Engineer: What are the two sequences?

Analyst: The target, ribosome recycling factor from Candidatus Absconditabacteria, is MDSDNMKKQMNKSIKHLENELASLQLGRASTSLVDGIDVFVSSWGMTQKINQLGNTTILDAQSIKIQPWDKSIVSDIEKAIYNSGLGLTPINQGDGIIINIPPLTQERRKELVKYVNKLGENTKISLRNIRHDTLKDIKTQYQQEEISENEKNLKEEEIDKTMKEFNQKVDEITKNKSDEIMKI

The starting 65-residue minibinder is MNLSELSTEELSEAFEEGLDMMDELAESDDDDDDDDDDEAQEEIRKIAISILNALWFRGGAAERQ

The predicted pose of the binder on its target:
């Protein structure tokens, strides 16, 4: 049995959880919200992405500005944003578009927290599977007389300690993320 | 996927179903080869995130009344 291998696998599960949580969009403006929208430019008879038609900038945490290179296509951009189905409401400024990003409501924050907790629970399932495999290897080593009963008991105690530490780490990670989402 | 065609209530129901599927995939995952299971889990997570974003954008429109 190799407790260092168990910790390595458990750290992979923790890293996966951290990466999933870091990718969550938490109610802030980002140019990625609009970069992929296709705009049919009627005067040109062709379709292009918003980021090819103008400069997209973040005005503040709740606003995106799209400044087209050619002012004559502002209406085409506006129409494409409405037709994208994303639920974004463009405001035509004549020479550009401003998109207001709604704040997260309390109900949406609760939904995000629910998702965070689900990720944490699934990470704990992964940790339990890793522990199970490790205990199975120890049992085999003992049955094959590769380790003594005392060695088996010490390894099992180390595994239990490690499991508690990693479960606590999952709880801390999910709690910290949930507190961030709720901004109480 | 046409999330724009779903009502807010339908999106909320779809989100809960997505969470249930995440549980089912995680609980059915044995010590066996996990390549197919990993792809299915990633796909359901992407769907759940898409539903969360759709609910987010709809939530802001209601308070202007």
């Amino acid at each position: 049995m190799d407790s260092d291998n168990m910790k390595k696998q458990m750290n992979k599960s923790i890293k996966h959880l951290e990466n999933e949580l870091a990718s969550l969009q938490l109610g802030r403006a980002s140019t990625s919200l609009v970069d992929g929208i296709d705009v049919f430019v009627s005067s040109w008879g062709m379709t292009q992405k918003i980021n090819q038609l103008g400069n997209t900038t973040i005005l503040d945490a709740q606003s995106i500005k799209i400044q087209p290179w050619d002012k004559s296509i502002v209406s085409d951009i506006e129409k494409a944003i409405y037709n994208s189905g994303l639920g974004l409401t463009p405001i035509n400024q004549g020479d550009g578009i401003i998109i207001n990003i709604p704040p997260l409501t309390q109900e949406r924050r609760k939904e995000l927290v629910k998702y965070v907790n689900k990720l944490g629970e699934n990470t704990k399932i992964s940790l339990r599977n890793i522990r199970h495999d490790t205990l199975k290897d120890i049992k085999t080593q003992y049955q094959q007389e590769e380790i003594s009963e005392n060695e088996k008991n010490l390894k099992e105690e180390e595994i239990d300690k490690t499991m508690k530490e990693f479960n606590q780490k999952v709880d801390e990670i999910t709690k910290n993320k949930s507190d961030e989402i709720m901004k109480i | 996927m046409n999330l724009s065609e779903l009502s807010t209530e339908e999106l909320s129901e779809a989100f809960e179903e997505g969470l249930d599927m995440m549980d089912e995939l995680a609980e059915s995952d044995d010590d066996d080869d996990d390549d197919d299971d990993d792809e299915a889990q990633e796909e359901i997570r992407k769907i759940a995130i898409s539903i969360l974003n759709a609910l987010w954008f709809r939530g802001g429109a209601a308070e202007r009344q």

Engineer: Where do they meet?

Analyst: Two binder helices lie against a helical face of the target, bearing E111, K114, Y115 and K118, and reach the loops around its G27, L88 and P102. All structures and binding effects here are computed, not measured. Each mutant is compared with the template, the best design so far.

Engineer: What do E16->P, D23->A and L55->I do?

Analyst: They are expected to hurt badly, leaving no reliable pose. In the template, E16 and D23 form salt bridges with target K114 and K118, and L55 rests on target R108. Proline may also disrupt the first helix, but the three effects can't be separated.

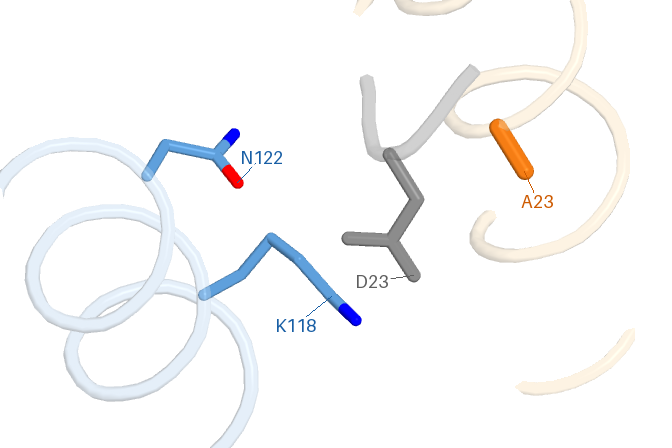
D23->A laid onto the template's pose near target K118 and N122, with the old side chain gray, the new one orange and target residues blue. These views use one predicted model apiece and draw its polar contacts as dashes; a bond that most other predictions lack is treated as absent in the text.

Engineer: How about F15->M with A26->V?

Analyst: That mutant is far less likely to bind, by the model, and its placement is uncertain. In the first helix, F15 lies against target E111 and Y115, and A26 against target N122. Methionine gives up a flat ring, while branched valine suits helices less than alanine.

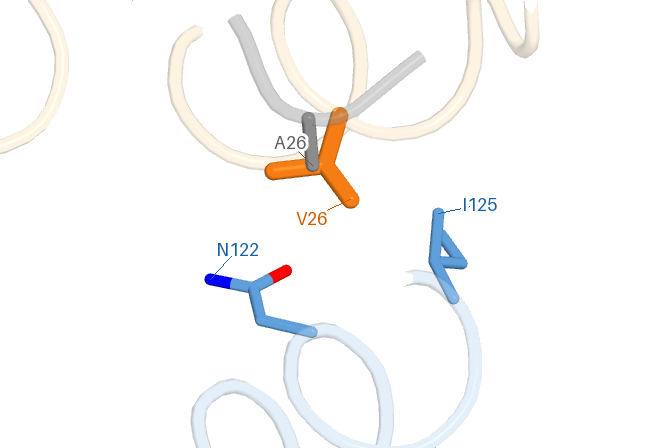
A26->V beside target N122 and I125.

Engineer: And L19->F, M22->F and N53->D?

Analyst: They are predicted to be very harmful, with no dependable pose. L19 and M22 both fit against target Y115 and K118, where two rigid rings may be too bulky. N53 only grazes target Q25.

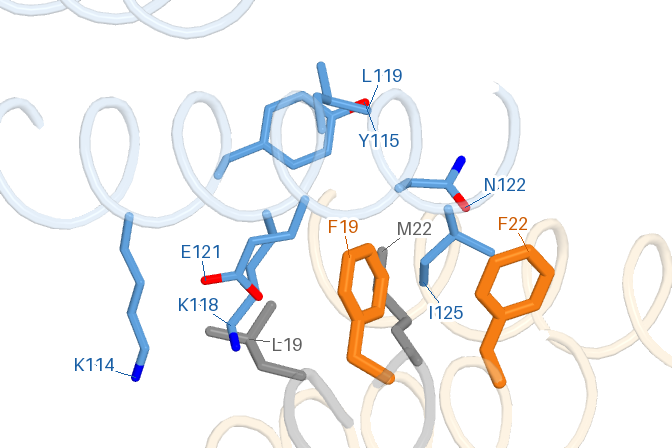
L19->F and M22->F near target Y115, K118 and L119.

Engineer: What happens with E16->P and R45->K?

Analyst: The pair is expected to hurt greatly. Proline loses the salt bridge to target K114, and neighbouring F15 leaves target Y115. K45, in the second helix, keeps the bridge to target E20, while binder E42 takes over the hydrogen bond to target H16. That makes proline the likelier cause.

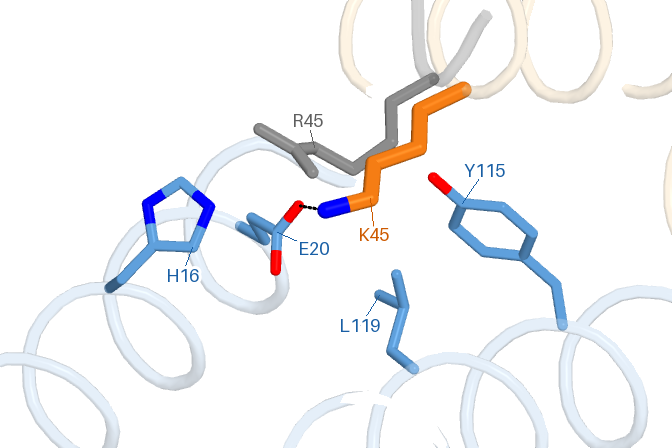
R45->K near target H16, E20 and L119.

Engineer: Suppose we take E16->K, M22->Y and L55->I?

Analyst: Binding becomes much less likely, by the model, and no clear pose emerges. Lysine would put a positive charge beside target K114, and tyrosine a large polar ring against target Y115 and K118. L55->I also alters the contact with target R108, so blame stays open.

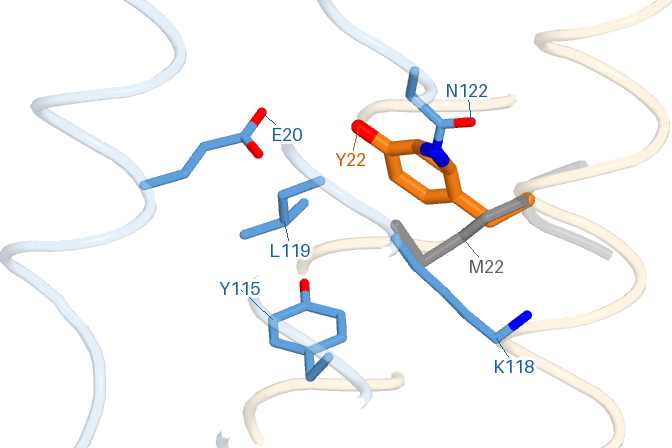
M22->Y near target Y115, K118 and N122.

Engineer: What about D23->G and N53->T?

Analyst: They are predicted to be helpful, and this mutant becomes the template. G23 gives up the salt bridge to target K118, which is therefore dispensable here. T53 brushes target L26, and binder I49 and W56 now pack on that leucine, though L52 leaves target Y115 and F57 leaves target G87. Better hydrophobic packing may explain the gain, but neither replacement is isolated.

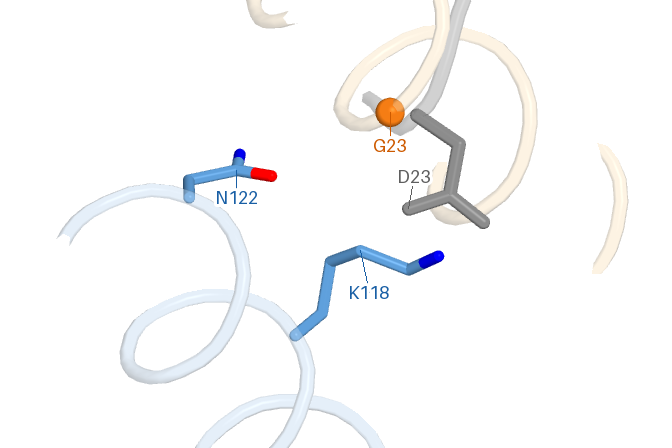
D23->G beside target K118 and N122.

Engineer: How do L55->D and F57->M fare?

Analyst: They are expected to hurt severely, and the binder has no trustworthy position. F57 sits among target L33, L86, L88 and P102, which methionine might fill less well. Aspartate could in principle pair with target R108, but it sacrifices leucine's packing and is a poor helix former.

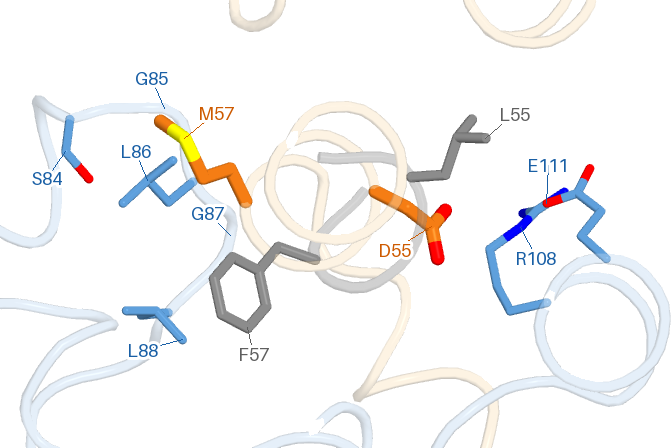
F57->M and L55->D laid onto the template's pose, near target L86, L88, R108 and E111.

Engineer: And D36->I with W56->A?

Analyst: That pair is predicted to be highly harmful. W56 nestles among target L26, G27, L33, I101 and L104 and hydrogen-bonds to the backbone of target P102. Alanine reaches only target R108. Position 36 has no lasting contact either way, so losing tryptophan is the probable cause.

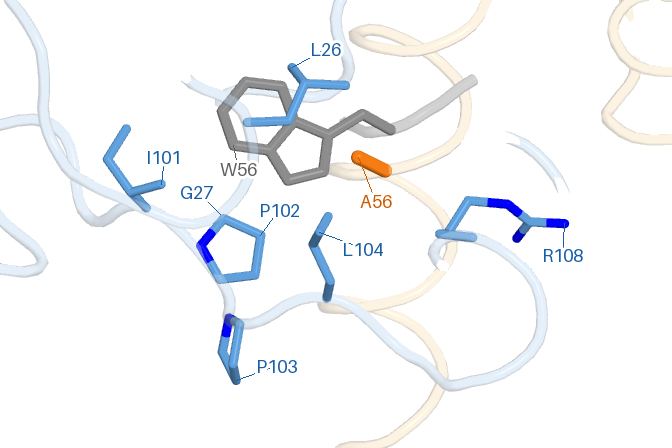
W56->A near target L26, I101, P102, L104 and R108.

Engineer: What do D34->S and D36->E change?

Analyst: They are predicted to be harmless but bring no gain, so the template stays. These positions, in the connecting loop and early in the second helix, make no stable target contact before or after.

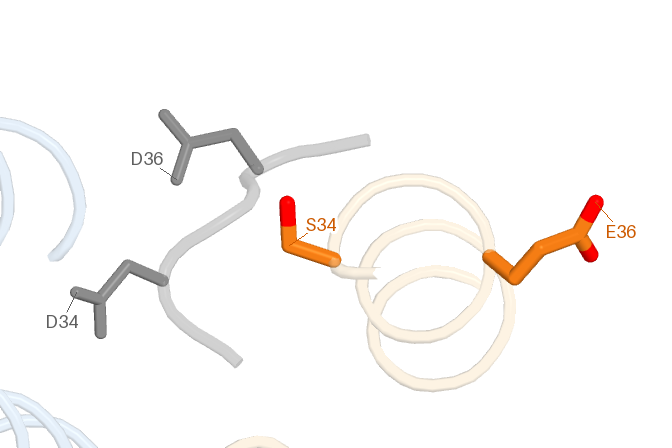
D34->S and D36->E, with the old binder laid onto the new pose and no target residue close enough to draw.

Engineer: How about E16->S and A48->Y?

Analyst: By the model, this mutant is far less likely to bind and lacks a convincing pose. Serine can't form the salt bridge to target K114. A48 lies directly against target Y115, where there may be no room for another ring.

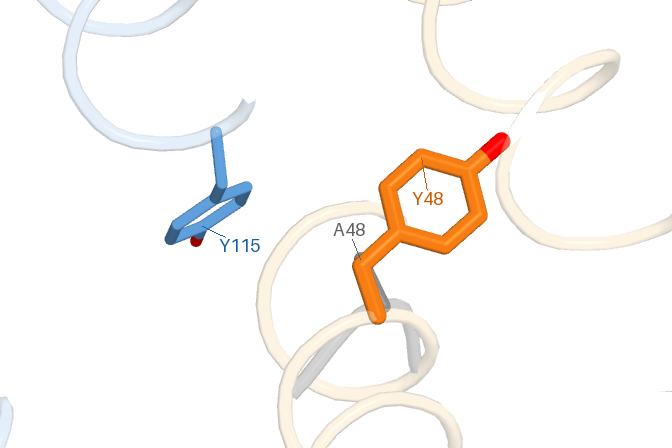
A48->Y beside target Y115.

Engineer: What of D36->E, L55->E and W56->M?

Analyst: Together they are expected to hurt a great deal, leaving the placement unresolved. D36->E was tolerated earlier, which points to the other two. Glutamate puts a charge where leucine meets target R108, and methionine lacks the ring NH that can bond to target P102.

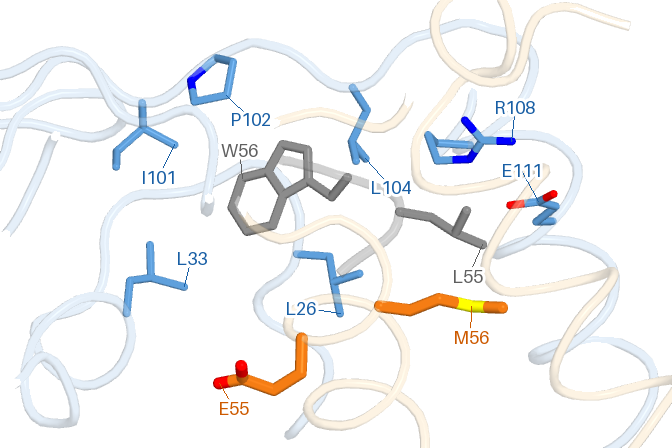
W56->M and L55->E laid onto the template's pose, near target I101, P102, R108 and E111.

Engineer: And L55->A, W56->Q and F57->L?

Analyst: The set is predicted to be very harmful, with no reliable pose. All three side chains shrink, probably weakening the packing on target R108 and the hydrophobic loops around target P102. Their individual shares are unknown.

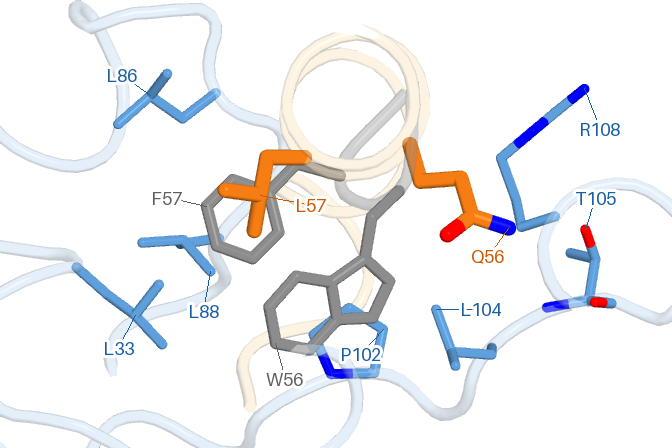
W56->Q and F57->L laid onto the template's pose, near target L33, L88, P102 and L104.

Engineer: What happens with D33->E, R45->E and L52->M?

Analyst: The mutant is about as likely to bind, by the model, and the template is kept. E45 turns a salt bridge with target E20 into a like-charge pairing, while M52 keeps target L112 and trades target E111 for Y115. Binder position 33 has no persistent contact. Either the bridge matters little or the other replacements compensate.

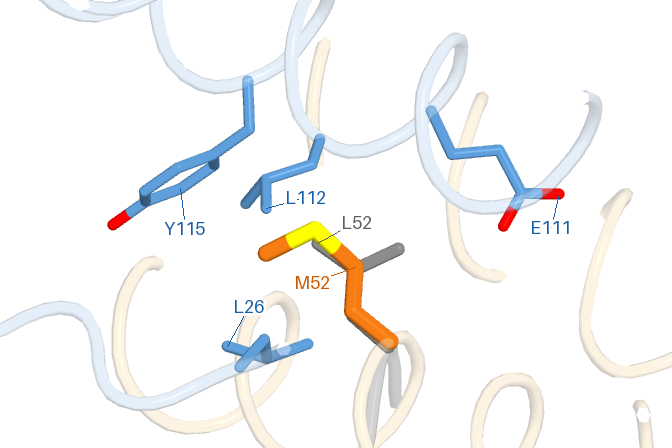
L52->M among target L26, E111, L112 and Y115.

Engineer: How do F15->L and L52->V do?

Analyst: They are expected to hurt sharply, and no clear pose remains. F15 covers target E111 and Y115, and L52 reaches target E111 and L112. Smaller side chains at both may leave gaps.

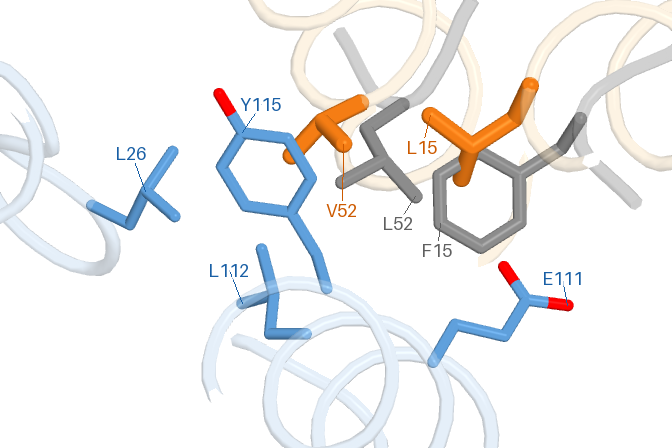
L52->V and F15->L near target E111, L112 and Y115.

Engineer: What about F15->Y with G59->M?

Analyst: Binding is much less likely, by the model, with the placement in doubt. Tyrosine adds a hydroxyl near target E111 and Y115, and methionine adds bulk where G59 skims target T105. The contacts don't reveal which matters.

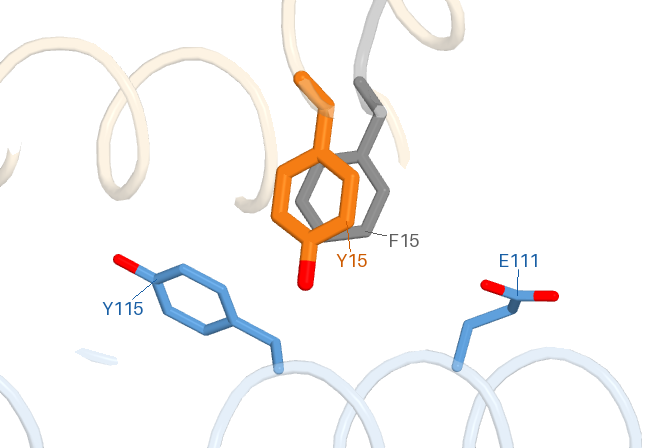
F15->Y beside target E111 and Y115.

Engineer: And S12->E, D33->P and L55->G?

Analyst: They are predicted to be strongly harmful, leaving no dependable pose. S12 only brushes target R108 and E111, and D33 lies in the binder's loop. Glycine removes the side chain resting on target R108 and may loosen the helix, though proline could also distort the loop.

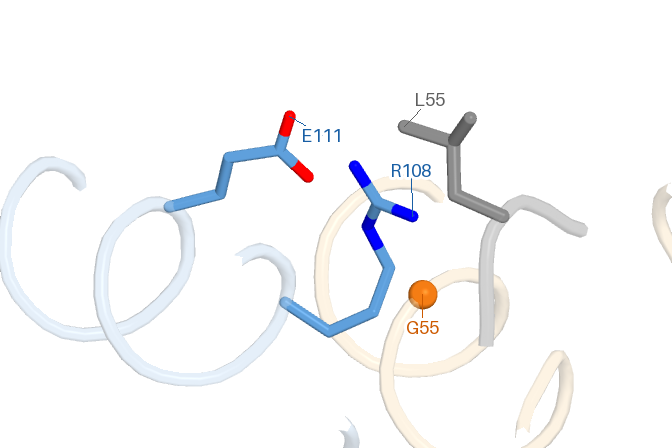
L55->G laid onto the template's pose, near target R108 and E111.

Engineer: What do S4->T, D30->A and F57->L do?

Analyst: They are expected to help, and this mutant becomes the template. T4 gains a contact with target G85, and A30 grazes target I125 and N129. L57 loses target L33 but keeps target L86, L88 and P102. Binder L52 picks up target L26, while F15 leaves target Y115. Credit can't be divided, but leucine is acceptable at 57 with L55 and W56 intact.

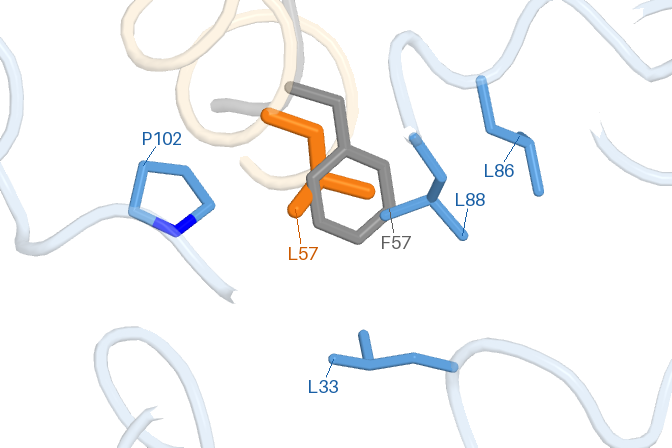
F57->L among target L33, L86, L88 and P102.

Engineer: How about S12->E with G59->D?

Analyst: This mutant is more likely to bind, by the model, and becomes the template. Both positions had little or no contact, and both now form salt bridges with target R108, although E12 lies near the like charges of target E107 and E111. D59 also hydrogen-bonds to target T105, and binder A61 and R64 engage target G87. Flanking the arginine with acids plausibly explains the gain.

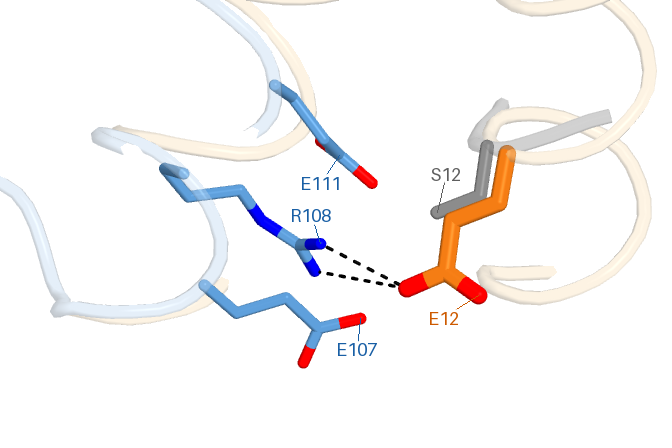
S12->E near target E107, R108 and E111.

Engineer: Which design is best overall?

Analyst: That one, which carries S4->T, S12->E, D23->G, D30->A, N53->T, F57->L and G59->D. It is predicted to be far more likely to bind than the start, with a confidently modelled interface. Its sequence is MNLTELSTEELEEAFEEGLDMMGELAESDADDDDDDDDEAQEEIRKIAISILTALWLRDGAAERQ

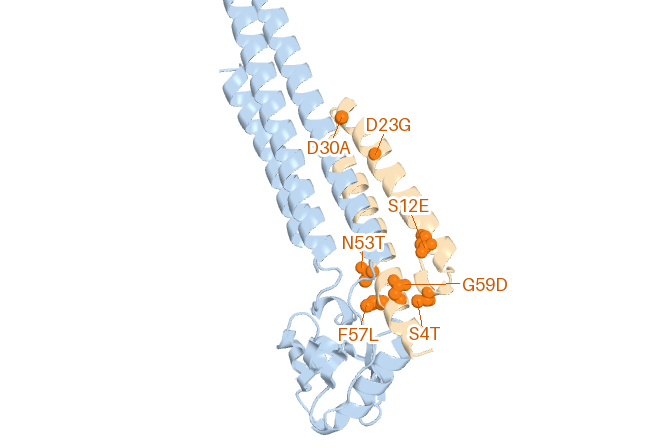
The whole final complex, with the target pale blue, the binder pale orange and side chains that differ from the start as orange spheres.

Engineer: So what does this target want from a binder?

Analyst: The predictions favor tryptophan at 56, filling the hydrophobic loops and bonding to the backbone of target P102, with leucine or phenylalanine beside it at 57. Along the target's helix around Y115, they favor hydrophobic F15, L19, M22 and I49, a small A48, and leucine or methionine at 52. Target R108 suits L55 flanked by acids at 12 and 59, and target K114 suits E16. The salt bridges from 23 and 45 look less important, and 34 and 36 tolerate mild changes.

The predictions argue against shrinking W56, replacing L55, crowding target Y115 with new rings, or putting proline in the first helix. Since the replacements always came in groups, each single-position preference remains an inference.